The target is an ankyrin repeat domain-containing protein from Bacteroidales: MRKEQPLIQYDIKVLLALVKSLQGDKVFFKFLAENGYLELAAWSNCVRGDIEALKWLFNNEYPTLAVLSNAIDGEKHAVRWIEHTKDEFLIHFAAACRGDQKSFMWFKAKELQVFIYMITEIREVLKVQVKDSIFWYRWKW

The starting binder is an antibody Fv, numbered sequentially along each chain, with H: for heavy and L: for light: VH: EVKLQESGPSLVKPSQTLSLTCSVTGDPSKASPWSWIRQFPGNRLEYMGFVGLGNFAEYNPSLKSRISITRDTSKNQYYLDLNSVTTEDTAVYYCANTFGDYWGQGTTVTVSS VL: DIELTQSPATLSVTPGNSVSISCRASQSVVRIGGTSMLFWYQQKSHESPRLLIKYATTLESGIPSRFSGSGSGTDFTLSINSVETEDLAVYFCQQRRNGIYTFGGGTKLEIK

Folding the sequences together gives this model.
């Protein structure tokens, strides 16, 4: 049985690559996909609106990442599930991505800088409705 | 190959609890949410609810506190309990994954004296 | 929360002609990235529903190309070009945007 690794526990270099993938950088997307972090590559696509990546995450034993992406999108069940976990990181991460200032300040107070970068990039994705598919790297799932 | 089988009684008396089981084999994911859906005479479909990660479920408000949906991950089985049934609960009951690619054959449940 | 209204409730058609079925959502079913979380199902007599169209416009694998979906946001259409006798069925739309998923009331397609 494979256990899903919590997002906060990935190595810092991997998390920085994830920030770049969330920005749309295909080089870092490919780095994640080809170096044993396909779940993070899929998650970055999922956050950016790739529904097939969401299905892939569920089908490949990464349900927490899948639910987290839905909670970032404001899906009611996912938000309630995240709150039900009582995991302070997940609760504050999802809320900060949706614009909750108290949750953003939680990350600042904890000096979790890489997640501040990540939240900032996700906020940009949520503000911008992508009308031109050239910003999206389409992975075959 | 994913296979779904609903099982349970075909006849239930009013005021009793309807209990159904969905057994899933061949599913590559044991973490995907699974749903119960029923179809009334006259074809209307009603999404009853689903159970997701950690046995965390969501229910159609119209069923209020009468419904419970749970899972046993070790057996890959999903359960529906519907309390205090009436003749209005007569329907075909389906289990399905939330992506809609896999549906059971359905089981007809009649609520009658 | 999101209600789906299908029209018409019943259609009668001669084989070879084309039909369209409408589904209107009470609020937007669009997810981030622009994908409409609207799905179409076909249900033949004594069978479970079969997925036809996902994400409003994408044909599910194995579904004949005479089926197509269009629309975004709140207004959606299922089209069947050159209807065949095996298309006799009830057709449902479904939304999966938020909360408890909901279905349209169904459209019964009858073959003359």
């Amino acid at each position: 049985m494979r256990k899903e690794q919590p997002l906060i526990q990935y190595d810092i270099k991997v998390l920085l690559a994830l920030v770049k993938s969330l920005q749309g950088d295909k080089v870092f997307f490919k780095f994640l996909a080809e170096n044993g972090y396909l779940e993070l590559a899929a998650w970055s696509n999922c956050v950016r609106g790739d529904i097939e990546a969401l299905k892939w995450l569920f089908n490949n034993e990464y349900p927490t990442l899948a639910v987290l992406s839905n909670a970032i999108d404001g899906e009611k069940h996912a938000v309630r599930w995240i709150e039900h976990t009582k995991d302070e990181f997940l609760i504050h991460f999802a809320a900060a991505c949706r614009g909750d200032q108290k949750s953003f300040m939680w990350f600042k107070a904890k000096e979790l800088q890489v997640f501040i970068y990540m939240i900032t990039e996700i906020r940009e994705v949520l503000k911008v409705q992508v009308k031109d598919s050239i910003f999206w790297y389409r992975w075959k799932w | 190959e994913v296979k779904l089988q609903e099982s349970g009684p075909s006849l239930v008396k009013p005021s009793q609890t309807l209990s159904l089981t969905c057994s899933v084999t061949g599913d590559p994911s044991k973490a995907s949410p699974w749903s119960w859906i029923r179809q009334f005479p006259g074809n209307r479909l009603e999404y009853m609810g689903f159970v997701g990660l950690g046995n965390f479920a969501e229910y159609n408000p119209s069923l209020k506190s009468r419904i419970s949906i749970t899972r046993d991950t070790s057996k890959n089985q999903y359960y529906l309990d519907l309390n205090s049934v009436t003749t209005e609960d007569t329907a075909v009951y389906y289990c399905a994954n939330t992506f809609g690619d896999y549906w059971g054959q359905g089981t007809t449940v009649t609520v009658s004296s | 929360d999101i209600e789906l209204t299908q029209s018409p409730a019943t259609l009668s058609v001669t084989p070879g002609n084309s039909v369209s079925i409408s589904c209107r959502a009470s609020q937007s079913v669009v997810r981030i990235g622009g994908t409409s979380m609207l799905f179409w199902y076909q249900q033949k007599s004594h069978e479970s529903p079969r997925l036809l169209i996902k994400y409003a416009t994408t044909l599910e694998s194995g579904i004949p190309s005479r089926f197509s979906g269009s629309g975004s946001g709140t207004d959606f259409t299922l089209s069947i070009n050159s209807v065949e006798t095996e298309d006799l069925a009830v057709y449902f739309c479904q939304q999966r945007r938020n909360g408890i998923y909901t279905f349209g009331g169904g459209t019964k397609l009858e073959i003359k």

No experiment stands behind what follows: the structures and the binding outcomes alike are computed predictions.

The first variant carries two replacements in CDR-H2, H:Gly52Phe and H:Gly54Asp. Our model suggests that the pair enhances recognition of the target. Neither glycine makes a steady contact. H:Phe52 lies against the target's Phe58, Pro63, Val67 and Trp81, while H:Asp54 only grazes the target's His84. The likely reason is that a large aromatic side chain suits this greasy patch, though the two replacements are not separated here. Both are carried forward, so the running best now has H:Phe52 and H:Asp54.

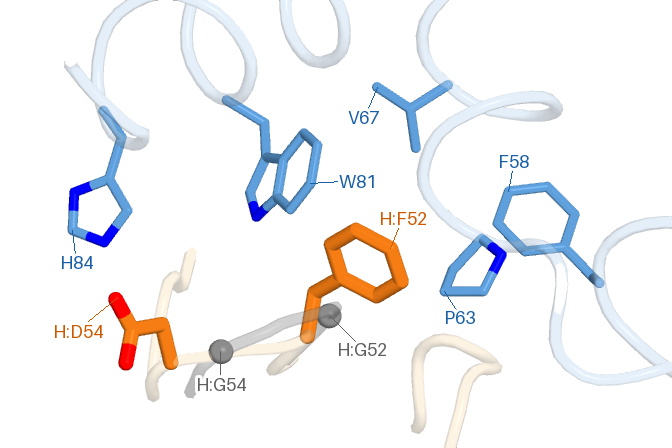
H:Gly52Phe and H:Gly54Asp beside the target's Phe58, Pro63, Val67, Trp81 and His84, with the old side chains in gray, the new ones in orange and the target's residues in blue. These views use one predicted model apiece and draw its polar contacts as dashes; the description keeps to bonds found in a majority of the models.

The binder is next altered by H:Thr98Gln, in CDR-H3. Its predicted grip on the target is thereby tightened. H:Thr98 has no steady contact, whereas H:Gln98 rests against the target's Phe58, probably because the longer side chain can reach it. The light chain also rearranges: L:Arg31 gives up its salt bridge with the target's Asp73 and hydrogen-bonds to the backbone of Gly49 instead. H:Gln98 joins the running best.

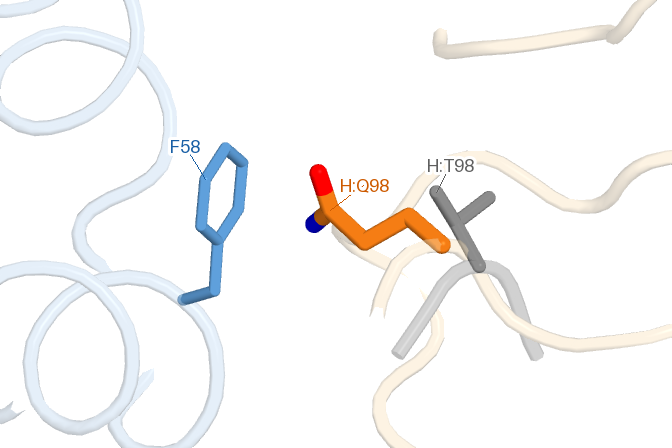
H:Thr98Gln beside the target's Phe58.

The next variant is L:Ile100Pro, in CDR-L3. Its predicted binding is worse than that of the running best. Neither side chain has a steady contact with the target, so any effect must be indirect; proline restricts the backbone, which may disturb the loop. Elsewhere, L:Ile32 and L:Gly33 lose backbone hydrogen bonds to the target's Asp73 and Gln129, while L:Arg31 returns to its salt bridge with Asp73. The isoleucine stays.

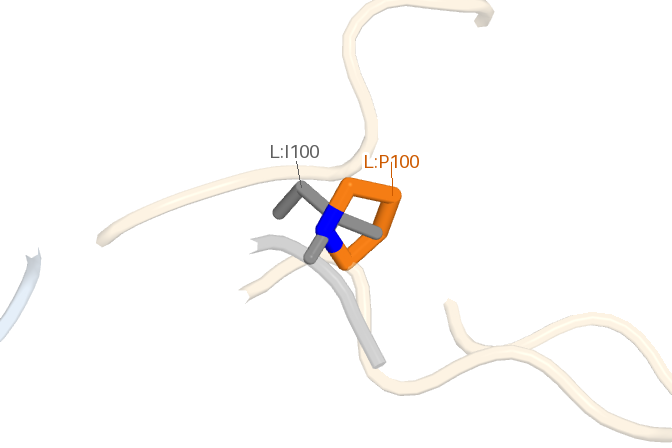
L:Ile100Pro, with no target residue close enough to be drawn.

Two heavy-chain replacements come together next: H:Ser29Asp in CDR-H1 and H:Phe99Ile in CDR-H3. Our model suggests that they hinder recognition of the target. H:Ser29 hydrogen-bonds to the backbone of the target's Phe58 and lies against Asn59; H:Asp29 has no steady contact. H:Phe99 covers the target's Lys55 and Phe58, while H:Ile99 keeps only a light touch on Lys55. The smaller, non-aromatic isoleucine plausibly covers less of the surface, but the variant does not show which replacement costs more. Neither is kept.

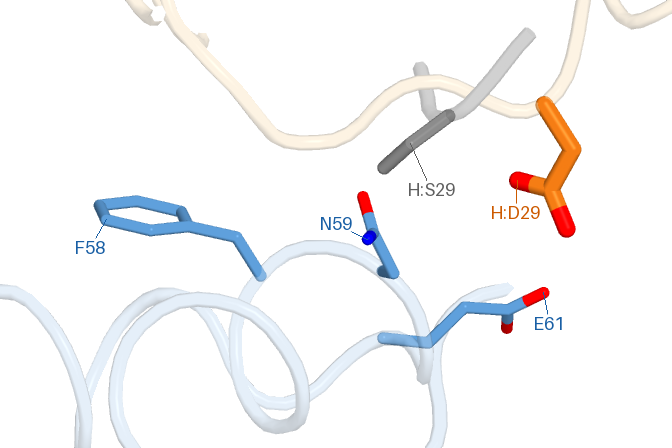
H:Ser29Asp beside the target's Phe58, Asn59 and Glu61.

The binder is then altered by H:Ser29Asn and, in CDR-L1, L:Ile32Phe. Its predicted grip on the target is kept about as it was. H:Asn29 retains the hydrogen bond to the backbone of Phe58 and adds one to Asn59. L:Phe32 keeps its backbone hydrogen bond to Asp73 and spreads over the target's Val47, Arg48, Gly49, Val125, Leu126 and Gln129. Against these gains, L:Arg31 and L:Gly33 each lose a hydrogen bond, to Gly49 and Gln129, so gains and losses may roughly cancel. The running best is unchanged.

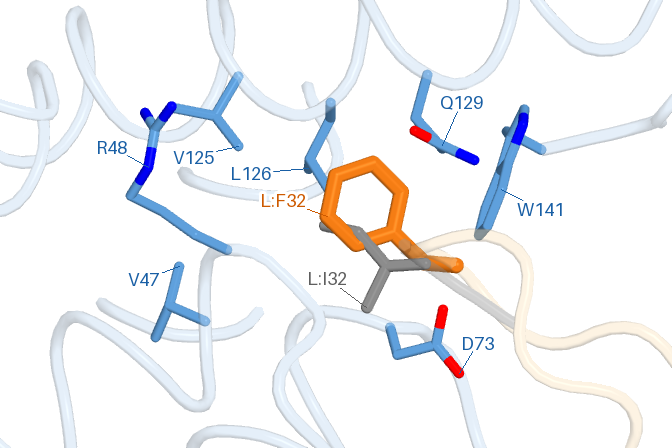
L:Ile32Phe beside the target's Val47, Arg48, Asp73, Val125, Leu126, Gln129 and Trp141.

H:Ser32Thr, in CDR-H1, is tried alone. Predicted binding after this replacement is on par with that of the running best. H:Ser32 makes only slight contact with the target's Phe58; H:Thr32 meets it more fully, as its extra methyl group might allow. L:Gly33 loses its backbone hydrogen bond to Gln129 at the same time. The serine remains.

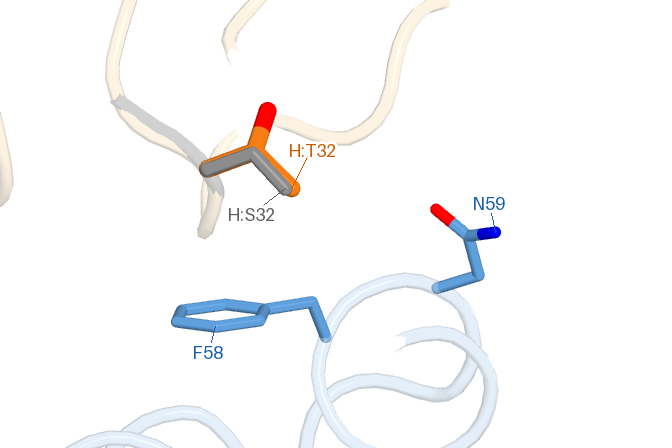
H:Ser32Thr beside the target's Phe58 and Asn59.

Two neighbors in CDR-L1 change in the next variant, L:Arg31Phe and L:Ile32Pro. Our model suggests that together they hinder recognition of the target. L:Arg31 hydrogen-bonds to the backbone of Gly49 and lies along Ile51; L:Phe31 sits against Asp73 and Glu75, where an uncharged ring cannot pair with the acids as arginine could. L:Pro32 loses the backbone hydrogen bond to Asp73 and keeps only light contact there and with Leu126. The whole binder also shifts on the target, and L:Arg97 loses its salt bridge with Asp73. The two effects cannot be told apart, and both replacements are dropped.

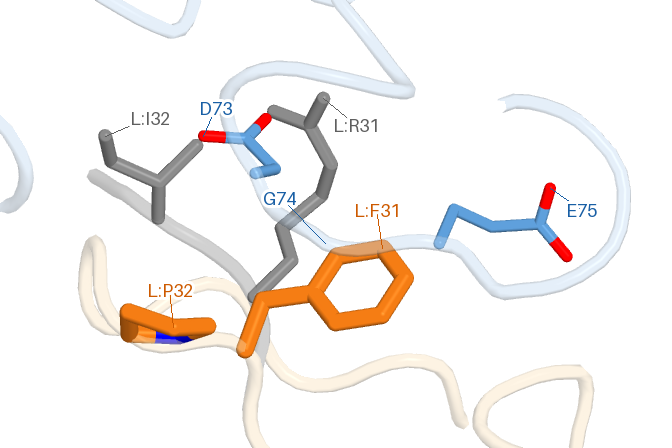
L:Arg31Phe and L:Ile32Pro beside the target's Asp73, Gly74 and Glu75, with the old binder laid onto the new pose.

The binder is altered by H:Asp101Ile, in CDR-H3. Its predicted grip on the target is thereby loosened. H:Asp101 is only lightly in contact with the target's Lys55, and H:Ile101 has no steady contact at all. Losing a negative charge near a lysine is a reasonable explanation, even though L:Thr35 gains contact with Ile51. The aspartate stays.

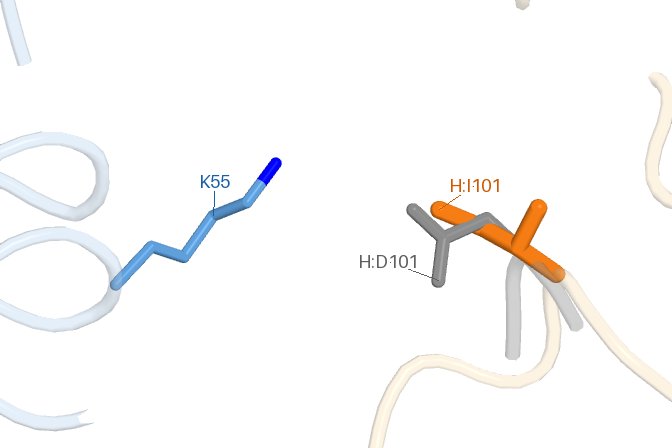
H:Asp101Ile beside the target's Lys55.

The next variant pairs H:Phe50Leu with H:Glu58Asp, both in CDR-H2. Its predicted binding is better than that of the running best. H:Leu50 still lies against the target's His77, as the phenylalanine does. H:Asp58 keeps the salt bridge with Arg80 and adds a hydrogen bond to His77, so the shorter acid appears to fit at least as well. Around them, H:Phe52 moves from Phe58 onto His77, H:Ser32 takes up contact with Phe58, and H:Asp54 hydrogen-bonds to Trp81. The share owed to each replacement is unknown, but both enter the running best.

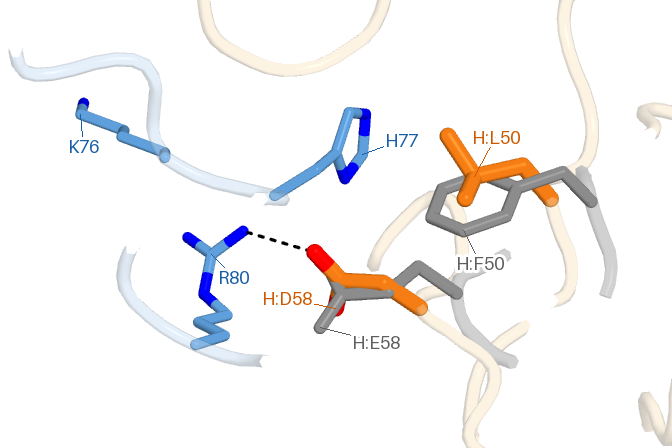
H:Glu58Asp and H:Phe50Leu beside the target's Lys76, His77 and Arg80.

L:Arg97Asn, in CDR-L3, is a single replacement. Our model suggests that it strongly hinders recognition of the target. L:Arg97 forms a salt bridge with Asp73 and also hydrogen-bonds to its backbone; L:Asn97 only brushes Glu75. The natural inference is that an uncharged side chain cannot replace the arginine's pairing with an acid. New salt bridges from H:Asp101 to Lys55 and from L:Lys54 to Glu52 do not make up for it. The arginine is retained.

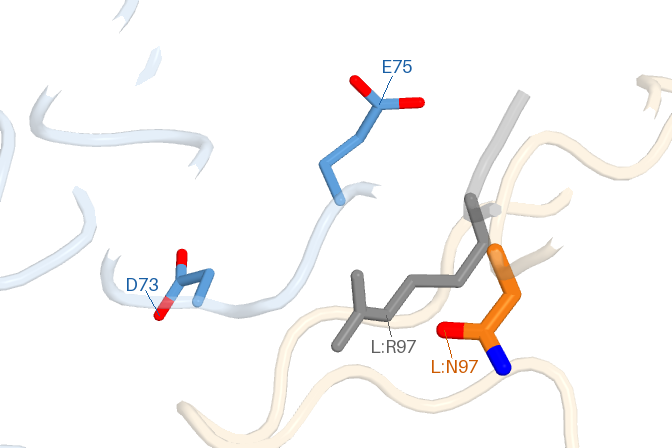
L:Arg97Asn beside the target's Asp73 and Glu75.

The binder is altered by H:Phe52Trp in CDR-H2 and L:Gly33Leu in CDR-L1. Its predicted grip on the target is thereby loosened. Yet both new side chains touch more of the target. H:Trp52 keeps Val67, His77 and Trp81 and adds Phe58, while L:Leu33 covers Arg48, Gly49, Val125, Leu126 and Gln129, where the glycine makes only light contact. L:Arg97 loses its hydrogen bond to the backbone of Asp73, and L:Arg31 loses the one to Gly49. The contacts do not settle the matter; the added bulk may carry a cost they do not show. Neither replacement is adopted.

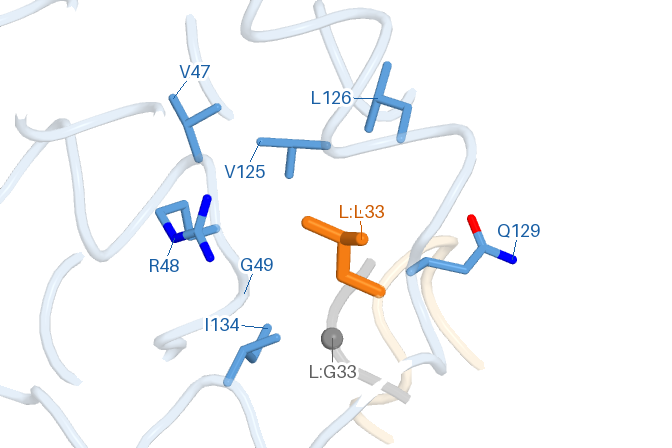
L:Gly33Leu beside the target's Val47, Arg48, Gly49, Val125, Leu126, Gln129 and Ile134.

L:Tyr55Phe in CDR-L2 and L:Gly99Thr in CDR-L3 are made together. Predicted binding after these replacements is far worse than that of the running best. The direct contacts hardly explain it: residue L:55 lies against the target's Ile51 either way, and residue L:99 keeps its backbone hydrogen bond to His77. Threonine is bulkier and less flexible than glycine, which may strain the loop, but the loss of the tyrosine's hydroxyl cannot be excluded. Both original residues stay.

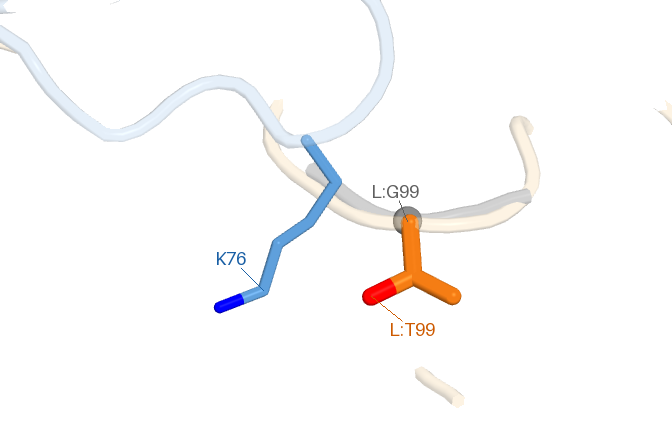
L:Gly99Thr beside the target's Lys76.

The next variant combines L:Ile32Arg in CDR-L1 with L:Tyr101Lys in CDR-L3. Our model suggests that they hinder recognition of the target. L:Ile32 contacts Asp73, Val125 and Leu126 and makes a backbone hydrogen bond to Asp73; L:Arg32 turns to the target's Arg98 and Leu126, bringing two positive charges together, a probable drawback. L:Tyr101 hydrogen-bonds to Glu75 and covers His77, whereas L:Lys101 has only a faint contact with His77. L:Arg97 also loses its salt bridge with Asp73. The blame cannot be divided, and the running best stands.

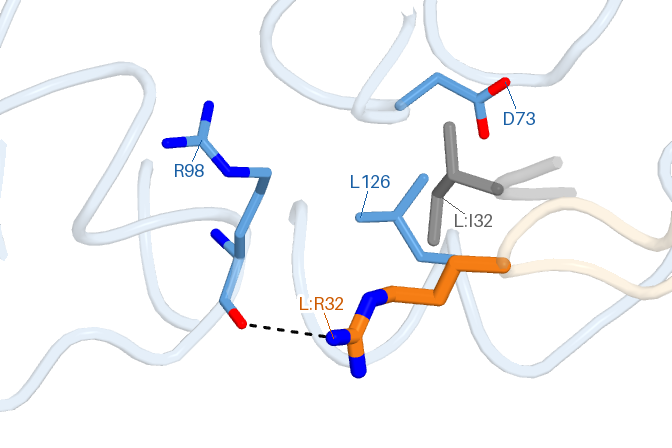
L:Ile32Arg beside the target's Asp73, Arg98 and Leu126, with the old binder laid onto the new pose.

H:Ser32Thr returns, now alongside H:Asp54Gln. The binder is altered by both, and its predicted grip on the target is kept about as it was. H:Thr32 has less contact with Phe58 than the serine does here. H:Asp54 hydrogen-bonds to Trp81 and His84, while H:Gln54 keeps only a backbone hydrogen bond to His84. H:Leu53 recovers its contact with Pro63 and its backbone hydrogen bond to Trp81, which may offset those losses. The pair is not carried forward.

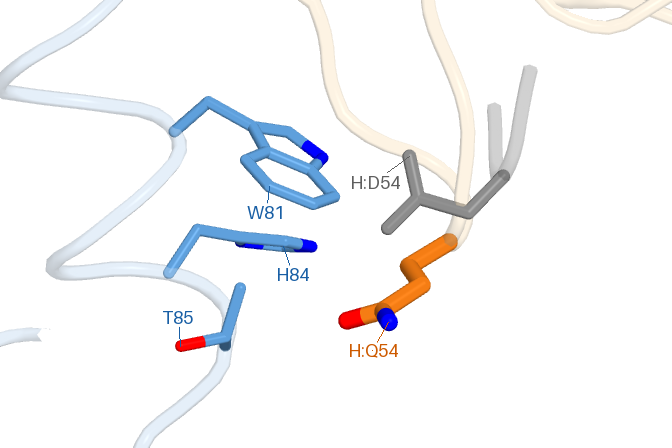
H:Asp54Gln beside the target's Trp81, His84 and Thr85.

The overall best is therefore the variant with H:Phe50Leu, H:Gly52Phe, H:Gly54Asp, H:Glu58Asp and H:Thr98Gln, predicted to bind far better than the starting design: VH: EVKLQESGPSLVKPSQTLSLTCSVTGDPSKASPWSWIRQFPGNRLEYMGLVFLDNFADYNPSLKSRISITRDTSKNQYYLDLNSVTTEDTAVYYCANQFGDYWGQGTTVTVSS VL: DIELTQSPATLSVTPGNSVSISCRASQSVVRIGGTSMLFWYQQKSHESPRLLIKYATTLESGIPSRFSGSGSGTDFTLSINSVETEDLAVYFCQQRRNGIYTFGGGTKLEIK

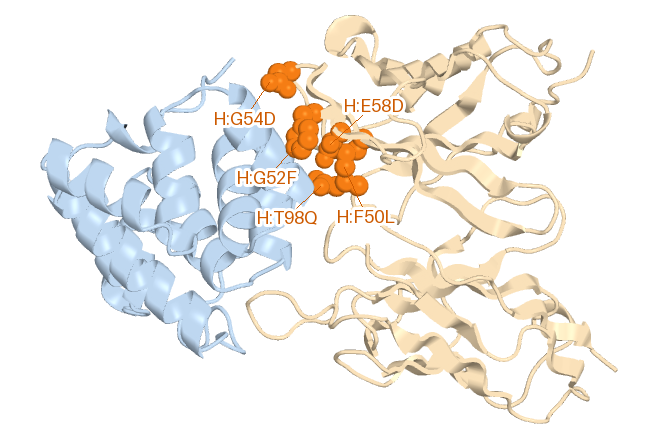
The whole final complex, with the target in pale blue, the binder in pale orange and the side chains that differ from the start as orange spheres.

For this target, the predictions favor a heavy chain that covers the greasy surface around Phe58, Val67, His77 and Trp81 and places acids beside its basic residues. Phenylalanine serves well at H:52; tryptophan there is doubtful, having been tried only with L:Gly33Leu. Leucine at H:50 and aspartate at H:58 are favored as a pair, and glutamine at H:98 has support of its own. H:29 appears to want a small, uncharged polar side chain, serine or asparagine, while H:32 accepts serine or threonine. H:Asp101 is worth keeping near Lys55, and H:Phe99 is the safer choice over isoleucine.

On the light chain, L:Arg97 is the clearest requirement, because its pairing with Asp73 is lost in a single replacement with a large predicted cost. L:32 tolerates isoleucine or phenylalanine; proline and arginine are best avoided, though each was tried only with a second change. The same caution applies to replacing L:Arg31, L:Tyr55, L:Gly99 or L:Tyr101. Proline at L:100 is disfavored on its own. Finally, more contact is not a sufficient goal: the predictions favor side chains that fit the surface and match its charge over those that merely cover more of it.